Student: The target is a NUDIX hydrolase from Streptomyces: MSPALQRPVVCILAVRPHGAEGAKVLLQQRTKAKDDTPYNGYLELPQGKVNRNESLTQAAHRELAEETGLTIRRFLVGGEQTYRSVAETSVLATSQPFVCVSDPLQNHIGLCVVVEVSGNLLVTKEASGHRWYSPGELEAVIAMNRLFPLNVPMVRRFLDTSPETEDTWRS
The starting minibinder is: SPSEYNLSPEEQERLRALARRVAERFAQRHPRYFSDRMFEAMVARAESFFAFARSQGVTDEAEIEAILEEVLERFLRRR

Backbone model:
């Protein structure tokens, strides 16, 4: 049996402004899947595979829309820095993700982007249970082992940002 | 928010009072590290933490407080 390649997954940390507690983050509930039974019902960031013929940021736009109905208003972190056609056979896009998390046991490479969004949440077939979580709720979600493991370092890094750096996310 | 977890107004006030008490004890141990804004952010985080934990059926307040203090230590260290 040939070894399986790791799967690149874009993970979308969508934020919106909040009061004294700090910015809220969108989570969704993982739906039941035959091969994902241990994490059925866990909370997760909107996320999905980076397909052939798309850049990381194109995958982020597509996955967010498919899973939530939301539109990325702007990338706070991980936006495309360069997008150039350099030959008939090559198009290059560069990004600096917020964090890259490898899970070699599950064969995932998670590439996290941080975004502001617009629009209204829609109930979709791909994901359910969408809700905006405050920093205190996110701390409890992690502490109680309710967050999909790939996303734990991503949300942890976000939470370790001080409330004063909320303005930093805006530039 | 606590209202999203079907908490009565009395339960919401109790959780807010508990969250403030925990935050005040923590701030007393670290008196040089808190602006008023940081303190209120900490209280708000503690309240949200307690509300979520209660919604998940966790009732042991001492256990919740111990975990929350570790969270607050991390919050302070990123300074």
């Amino acid at each position: 049996m040939s070894p399986a390649l790791q799967r690149p997954v874009v993970c979308i940390l969508a934020v919106r402004p909040h009061g004294a507690e700090g910015a809220k983050v969108l989570l969704q509930q993982r739906t039941k899947a035959k091969d994902d039974t241990p994490y059925n019902g866990y909370l997760e960031l909107p996320q999905g595979k980076v397909n052939r013929n798309e850049s990381l940021t194109q995958a982020a736009h597509r996955e967010l829309a498919e899973e939530t109905g939301l539109t990325i208003r702007r990338f706070l972190v991980g936006g495309e820095q360069t997008y150039r056609s350099v030959a008939e056979t090559s198009v290059l896009a560069t990004s600096q993700p917020f964090v890259c998390v490898s899970d070699p046991l599950q064969n995932h490479i998670g590439l996290c982007v941080v975004v502001e969004v617009s629009g209204n949440l829609l109930v979709t077939k791909e994901a359910s249970g969408h809700r905006w979580y405050s920093p205190g709720e996110l701390e409890a979600v992690i502490a109680m082992n309710r967050l999909f493991p790939l996303n734990v370092p991503m949300v942890r890094r976000f939470l370790d940002t001080s409330p004063e750096t909320e303005d930093t996310w805006r530039s | 928010s606590p209202s999203e977890y079907n908490l009565s107004p009395e339960e919401q006030e109790r959780l807010r009072a508990l969250a403030r008490r925990v935050a005040e004890r923590f701030a007393q141990r670290h008196p040089r590290y808190f602006s008023d804004r940081m303190f209120e952010a900490m209280v708000a985080r503690a309240e949200s933490f307690f509300a979520f934990a209660r919604s998940q059926g966790v009732t042991d307040e001492a256990e919740i407080e111990a975990i929350l203090e570790e969270v607050l230590e991390r919050f302070l260290r990123r300074r």

Tutor: Every structure and every effect on binding discussed here is predicted by computation, not measured.

Student: What happens with tyrosine in place of the binder's Gln56 and lysine in place of Arg74?

Tutor: This is predicted to diminish binding. Tyr56 keeps glutamine's contacts with target Met144 and Arg146, but Lys74 lets go of the target, and binder positions 74 and 45 both lose salt bridges to target Glu139, a plausible cost.

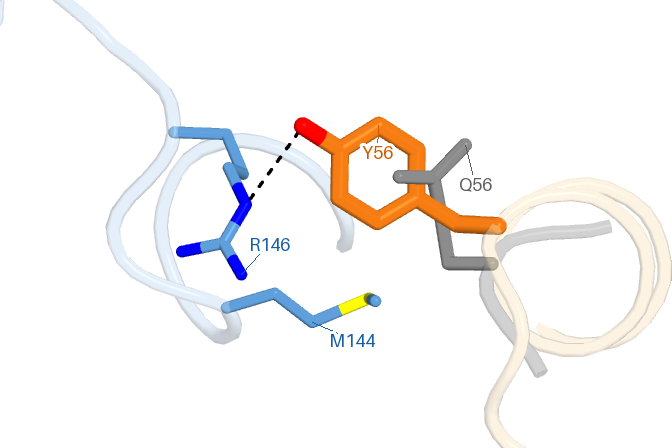
Tyrosine (orange) in place of Gln56 (gray), with target Met144 and Arg146 (blue). The close-ups each come from a single predicted structure, whose polar contacts are dashed; the description keeps to bonds found in a majority of the models.

Student: And phenylalanine in place of Arg45, with asparagine in place of Gln56?

Tutor: That variant is far less likely to bind, by the model. It has no reliable placement, so losing Arg45's salt bridge to target Glu139 is only a possible explanation.

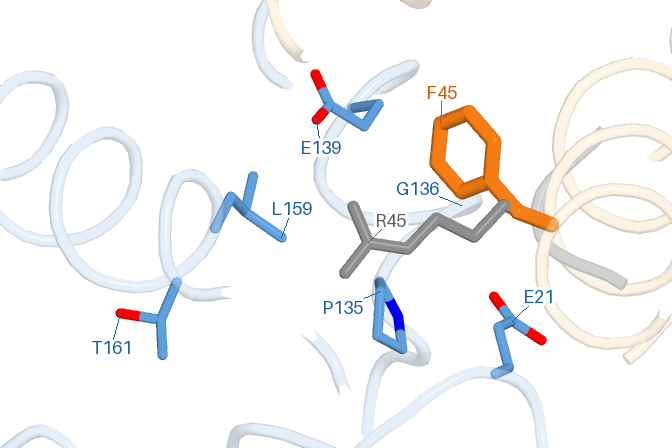
Phenylalanine in place of Arg45, overlaid on the earlier pose near target Glu21, Pro135, Gly136 and Glu139.

Student: What about proline in place of Tyr5 and alanine in place of Ser48?

Tutor: Predicted binding diminishes. Tyr5 hydrogen-bonds to target Arg131 and Glu137, and Ser48 to target Glu21 and Ser134. The replacements remove both hydroxyls and all these bonds, though Ala48 still rests against target Gly136.

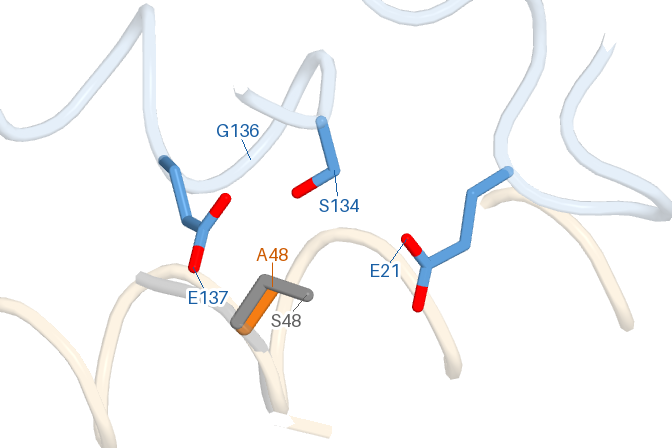
Alanine in place of Ser48, with target Glu21, Ser134 and Gly136.

Student: Isoleucine in place of Phe49 and lysine in place of Arg78?

Tutor: By the model, binding becomes much less likely. Phe49 normally lies against target Glu139, Ala140 and Ala143, while Arg78 hydrogen-bonds to the target's backbone. Either could matter, but the variant's position is too uncertain to tell.

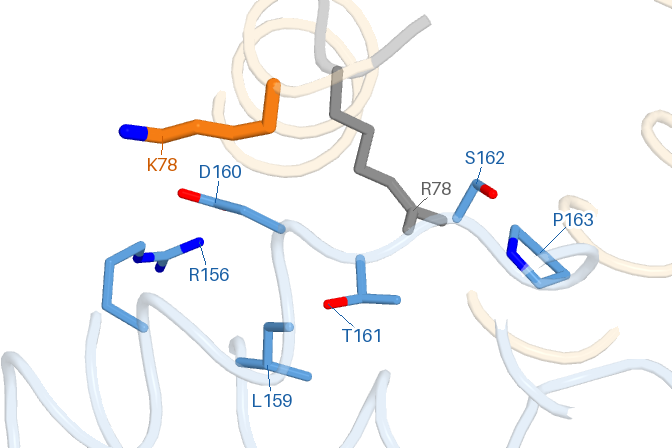
Lysine in place of Arg78, overlaid on the earlier pose near target Asp160, Thr161 and Ser162.

Student: How about tryptophan in place of Phe49 and valine in place of Phe52?

Tutor: The pair is predicted to diminish binding. The binder shifts, and these positions leave the target's hydrophobic patch of Ala140, Val141, Ala143 and Met144 for the area around its Glu137. The phenylalanines presumably fit that patch better.

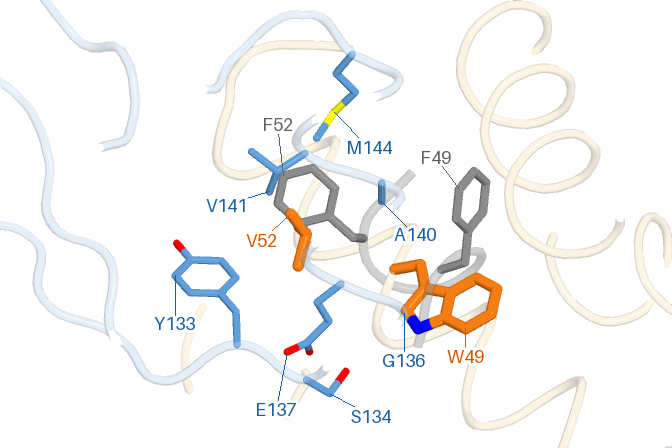
Tryptophan in place of Phe49 and valine in place of Phe52, with target Tyr133, Glu137, Ala140 and Met144.

Student: Serine in place of Phe49, asparagine in place of Gln56 and glutamate in place of Arg79?

Tutor: Predicted binding diminishes sharply, and no dependable pose emerges. Serine removes a packing ring, and glutamate reverses the charge that pairs with target Glu164, but no single replacement can be blamed.

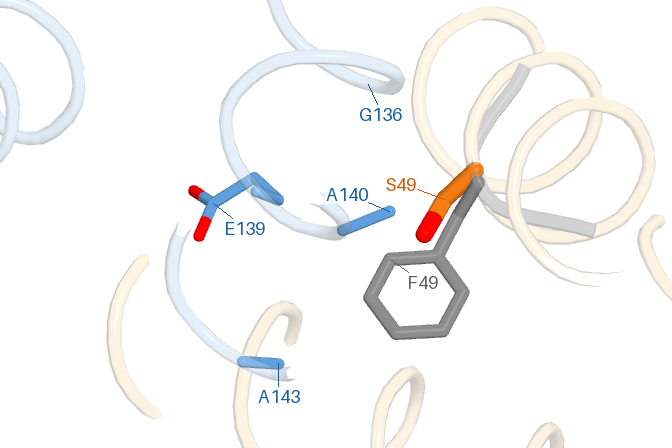
Serine in place of Phe49, with target Glu139, Ala140 and Ala143.

Student: What about aspartate in place of Ser48 and histidine in place of Arg78?

Tutor: This is predicted to boost binding, and it displaces the start as the incumbent, the design to build on. Asp48 keeps the hydrogen bond to target Ser134 and adds packing against target Glu137, despite the acidic surroundings. His78 gives up arginine's backbone bonds but stays against target Asp160, which now pairs with binder Arg74. That salt bridge may contribute.

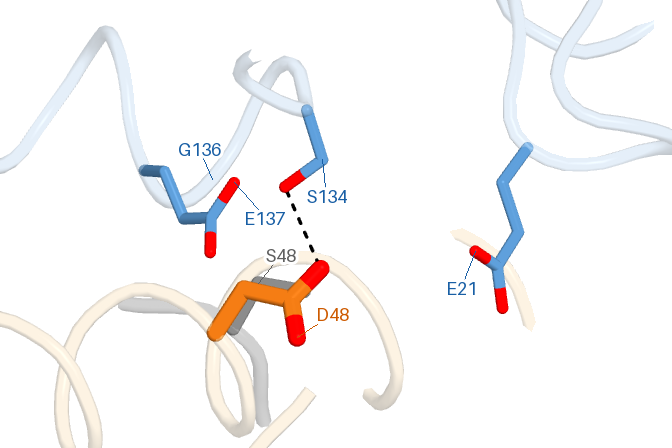
Aspartate in place of Ser48, with target Glu21, Ser134, Gly136 and Glu137.

Student: Aspartate in place of Met38 and arginine in place of Ala44?

Tutor: Predicted binding is about unchanged, so the incumbent stays. Arg44 adds a salt bridge to target Glu21, perhaps too exposed to water to be worth much. Position 38 makes no lasting contact either way.

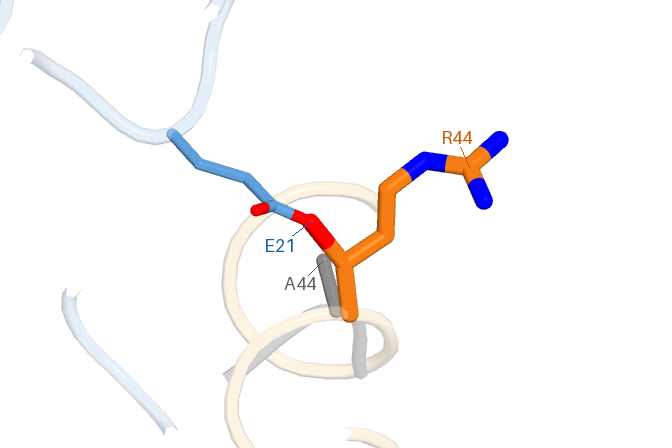
Arginine in place of Ala44, with target Glu21.

Student: And arginine in place of Ala44 with glycine in place of Ala46?

Tutor: The model makes this far less likely to bind. The bridge to target Glu21 forms again, and position 46 stays off the interface, so contacts don't explain it. Flexible glycine may destabilize the binder's second helix.

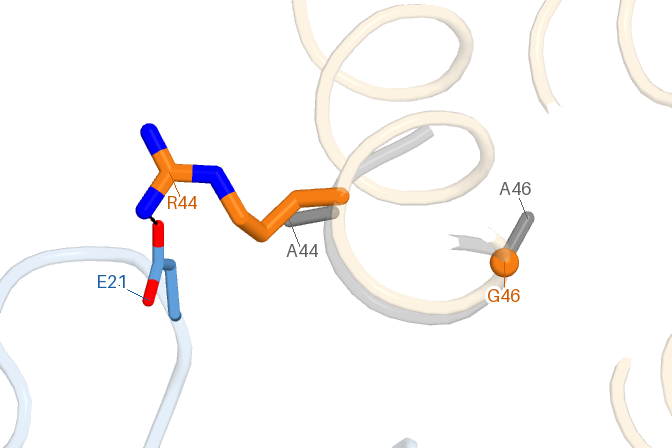
Arginine in place of Ala44 and glycine in place of Ala46, with target Glu21.

Student: What if arginine in place of Ala44 comes with alanine in place of Val71?

Tutor: That is predicted to diminish binding greatly. Arg44 pairs as before, but Ala71 only grazes target Glu139, where valine packs. Since Arg44 is tolerated alongside Asp38, the lost bulk is the likelier cause.

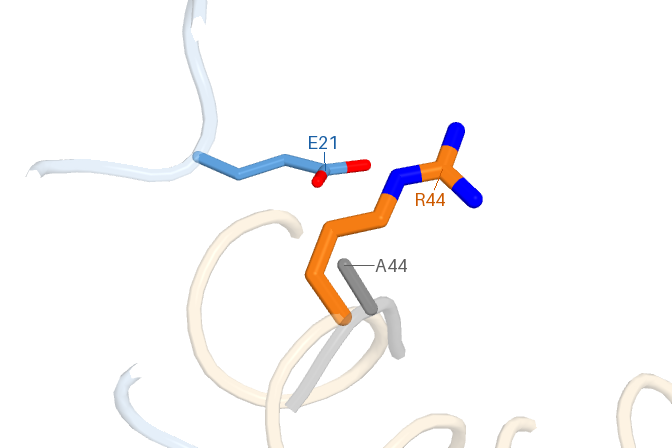
Arginine in place of Ala44, beside target Glu21.

Student: Leucine in place of Glu4 and valine in place of Phe75?

Tutor: Binding is much less likely, by the model. Leucine cannot make Glu4's salt bridges to target Lys24 and Arg131, and binder Gln56 loses its hydrogen bond to target Arg146. Val75's new contact with target Asp160 apparently cannot compensate.

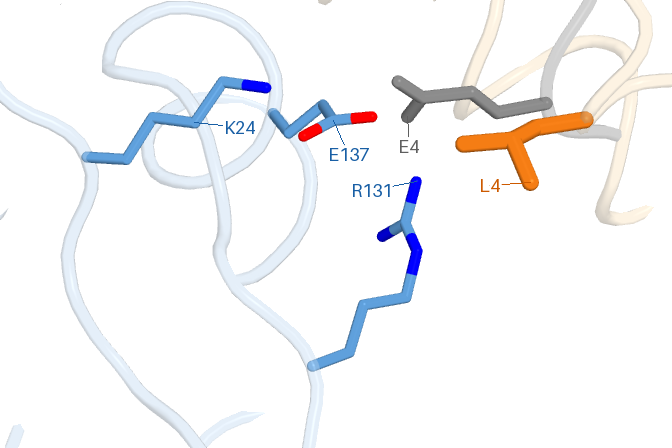
Leucine in place of Glu4, with target Lys24, Arg131 and Glu137.

Student: Serine in place of Arg37, tyrosine in place of Arg45 and arginine in place of Val71?

Tutor: Together they are predicted to diminish binding severely. In the incumbent, Arg45 and Val71 both meet target Glu139, while Arg37 has no regular partner. Disturbing that site may be responsible, but the variant cannot be placed with confidence.

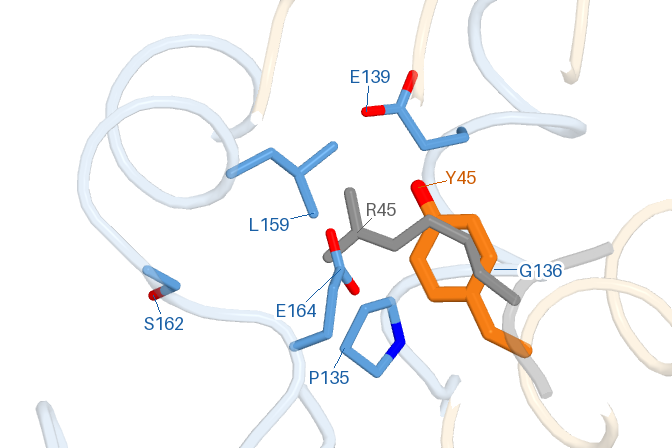
Tyrosine in place of Arg45, overlaid on the earlier pose near target Pro135, Gly136 and Glu139.

Student: Alanine in place of Val22, isoleucine in place of Ala41 and glutamine in place of Ile67?

Tutor: This variant is more likely to bind, by the model, and becomes the incumbent. Ala41 only brushes target Glu164, whereas the larger isoleucine packs against target Ala20. That may help, though positions 22 and 67, with little or no target contact, could act through the fold.

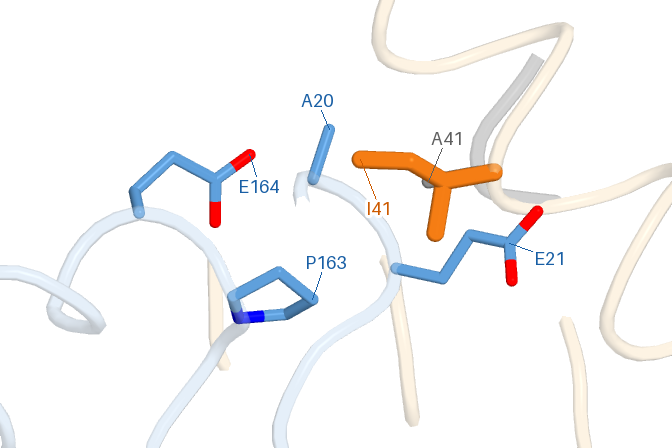
Isoleucine in place of Ala41, with target Ala20 and Glu164.

Student: Glutamine in place of Glu4, glutamate in place of Arg45 and alanine in place of Val58?

Tutor: Predicted binding diminishes steeply. Gln4 trades its salt bridges for a hydrogen bond to target Glu137, Glu45 scarcely reaches target Pro135 and Gly136, and Ala58 nearly loses target Met144. Any of these could contribute.

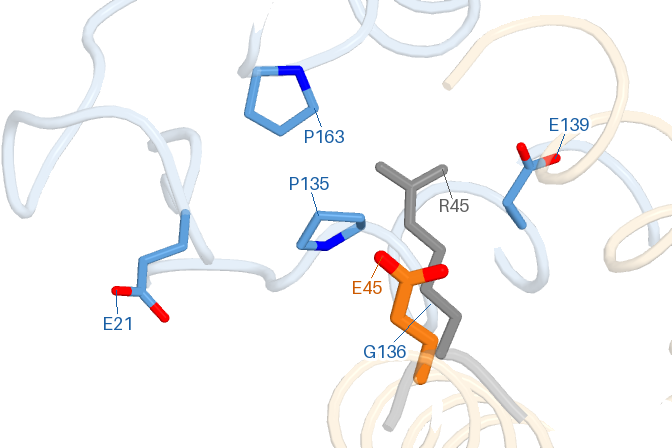
Glutamate in place of Arg45, with target Pro135, Gly136 and Glu139.

Student: Tryptophan in place of both Tyr5 and Phe52, with aspartate in place of Arg74?

Tutor: By the model, it is less likely to bind. The tryptophans keep the old partners, but the binder shifts and Asp74 loses arginine's salt bridge to target Asp160. Extra bulk and reversed charge are both suspects.

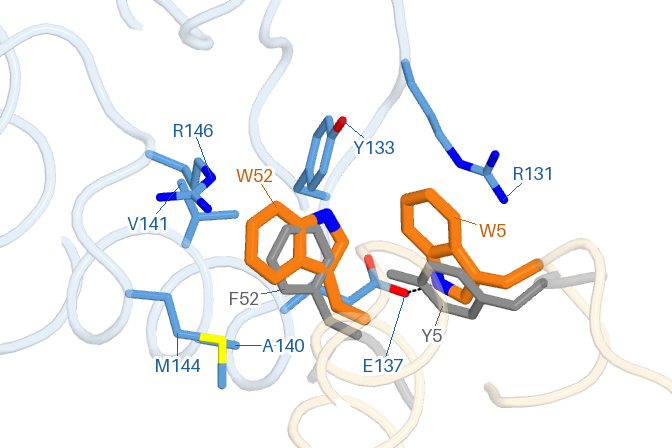
Tryptophan in place of Tyr5 and Phe52, with target Arg131, Glu137, Ala140 and Met144.

Student: Histidine in place of Arg74 and isoleucine in place of His78?

Tutor: These are predicted to diminish binding greatly. Ile78 still lies against target Asp160, and His74 hydrogen-bonds to target Arg156 and Asp160, but the salt bridge is gone. Mostly uncharged histidine may be a poor substitute for arginine here.

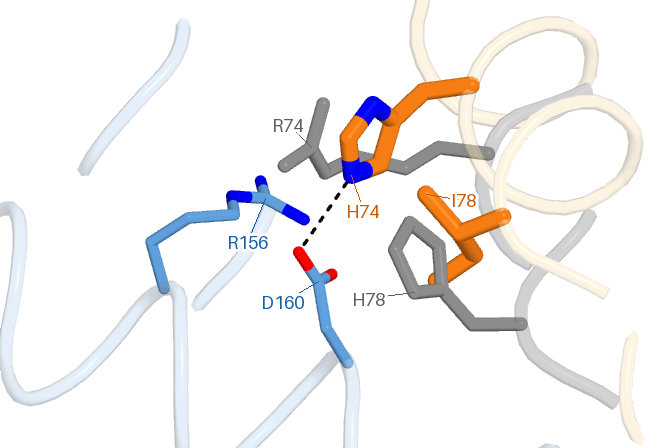
Histidine in place of Arg74 and isoleucine in place of His78, with target Arg156 and Asp160.

Student: Serine in place of Pro2 and phenylalanine in place of Ala53?

Tutor: The pair is predicted to boost binding and is kept. Ala53 hardly reaches target Met144, whereas phenylalanine covers the target's Ala140, Ala143 and Met144. Position 2 stays off the interface, so hydrophobic burial is the likelier reason, though neither replacement appears alone.

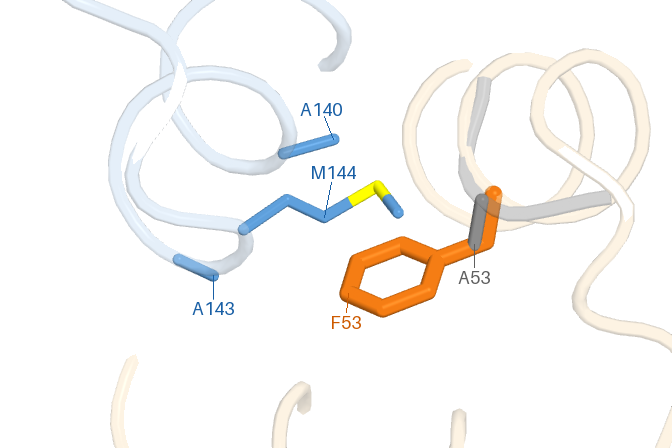
Phenylalanine in place of Ala53, with target Ala140, Ala143 and Met144.

Student: Which design is best overall?

Tutor: This incumbent, far more likely to bind than the start, by the model. It carries Ser2, Ala22, Ile41, Asp48, Phe53, Gln67 and His78: SSSEYNLSPEEQERLRALARRAAERFAQRHPRYFSDRMFEIMVARAEDFFAFFRSQGVTDEAEIEAQLEEVLERFLRHR

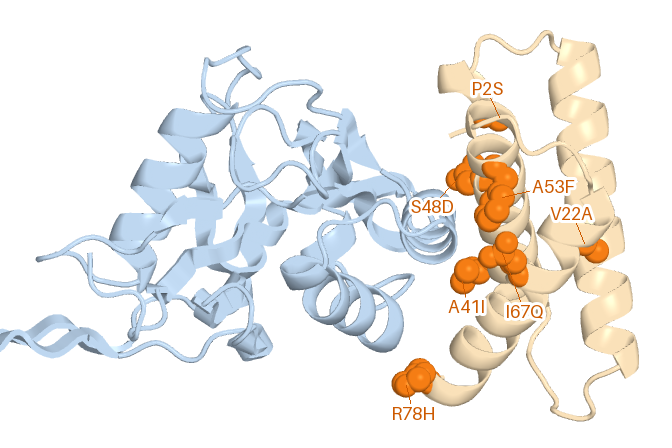
The final complex, with the target pale blue, the binder pale orange and the changed side chains as orange spheres.

Student: So what does this target want from a binder?

Tutor: The predictions favor phenylalanines at binder positions 49, 52 and 53, covering the target helix from Ala140 to Met144. Around them, they favor an acid at 4 for target Arg131, a hydrogen-bonding aromatic at 5, a hydrogen-bond acceptor at 48 for target Ser134, and valine's bulk at 71. Arginine suits position 45, against target Pro135 and Gly136, and position 74, paired with target Asp160.

They disfavor shrinking the central rings, removing or reversing the charges at 4, 45 and 74, and putting glycine within the second helix. Because the replacements come in groups, each preference remains an inference.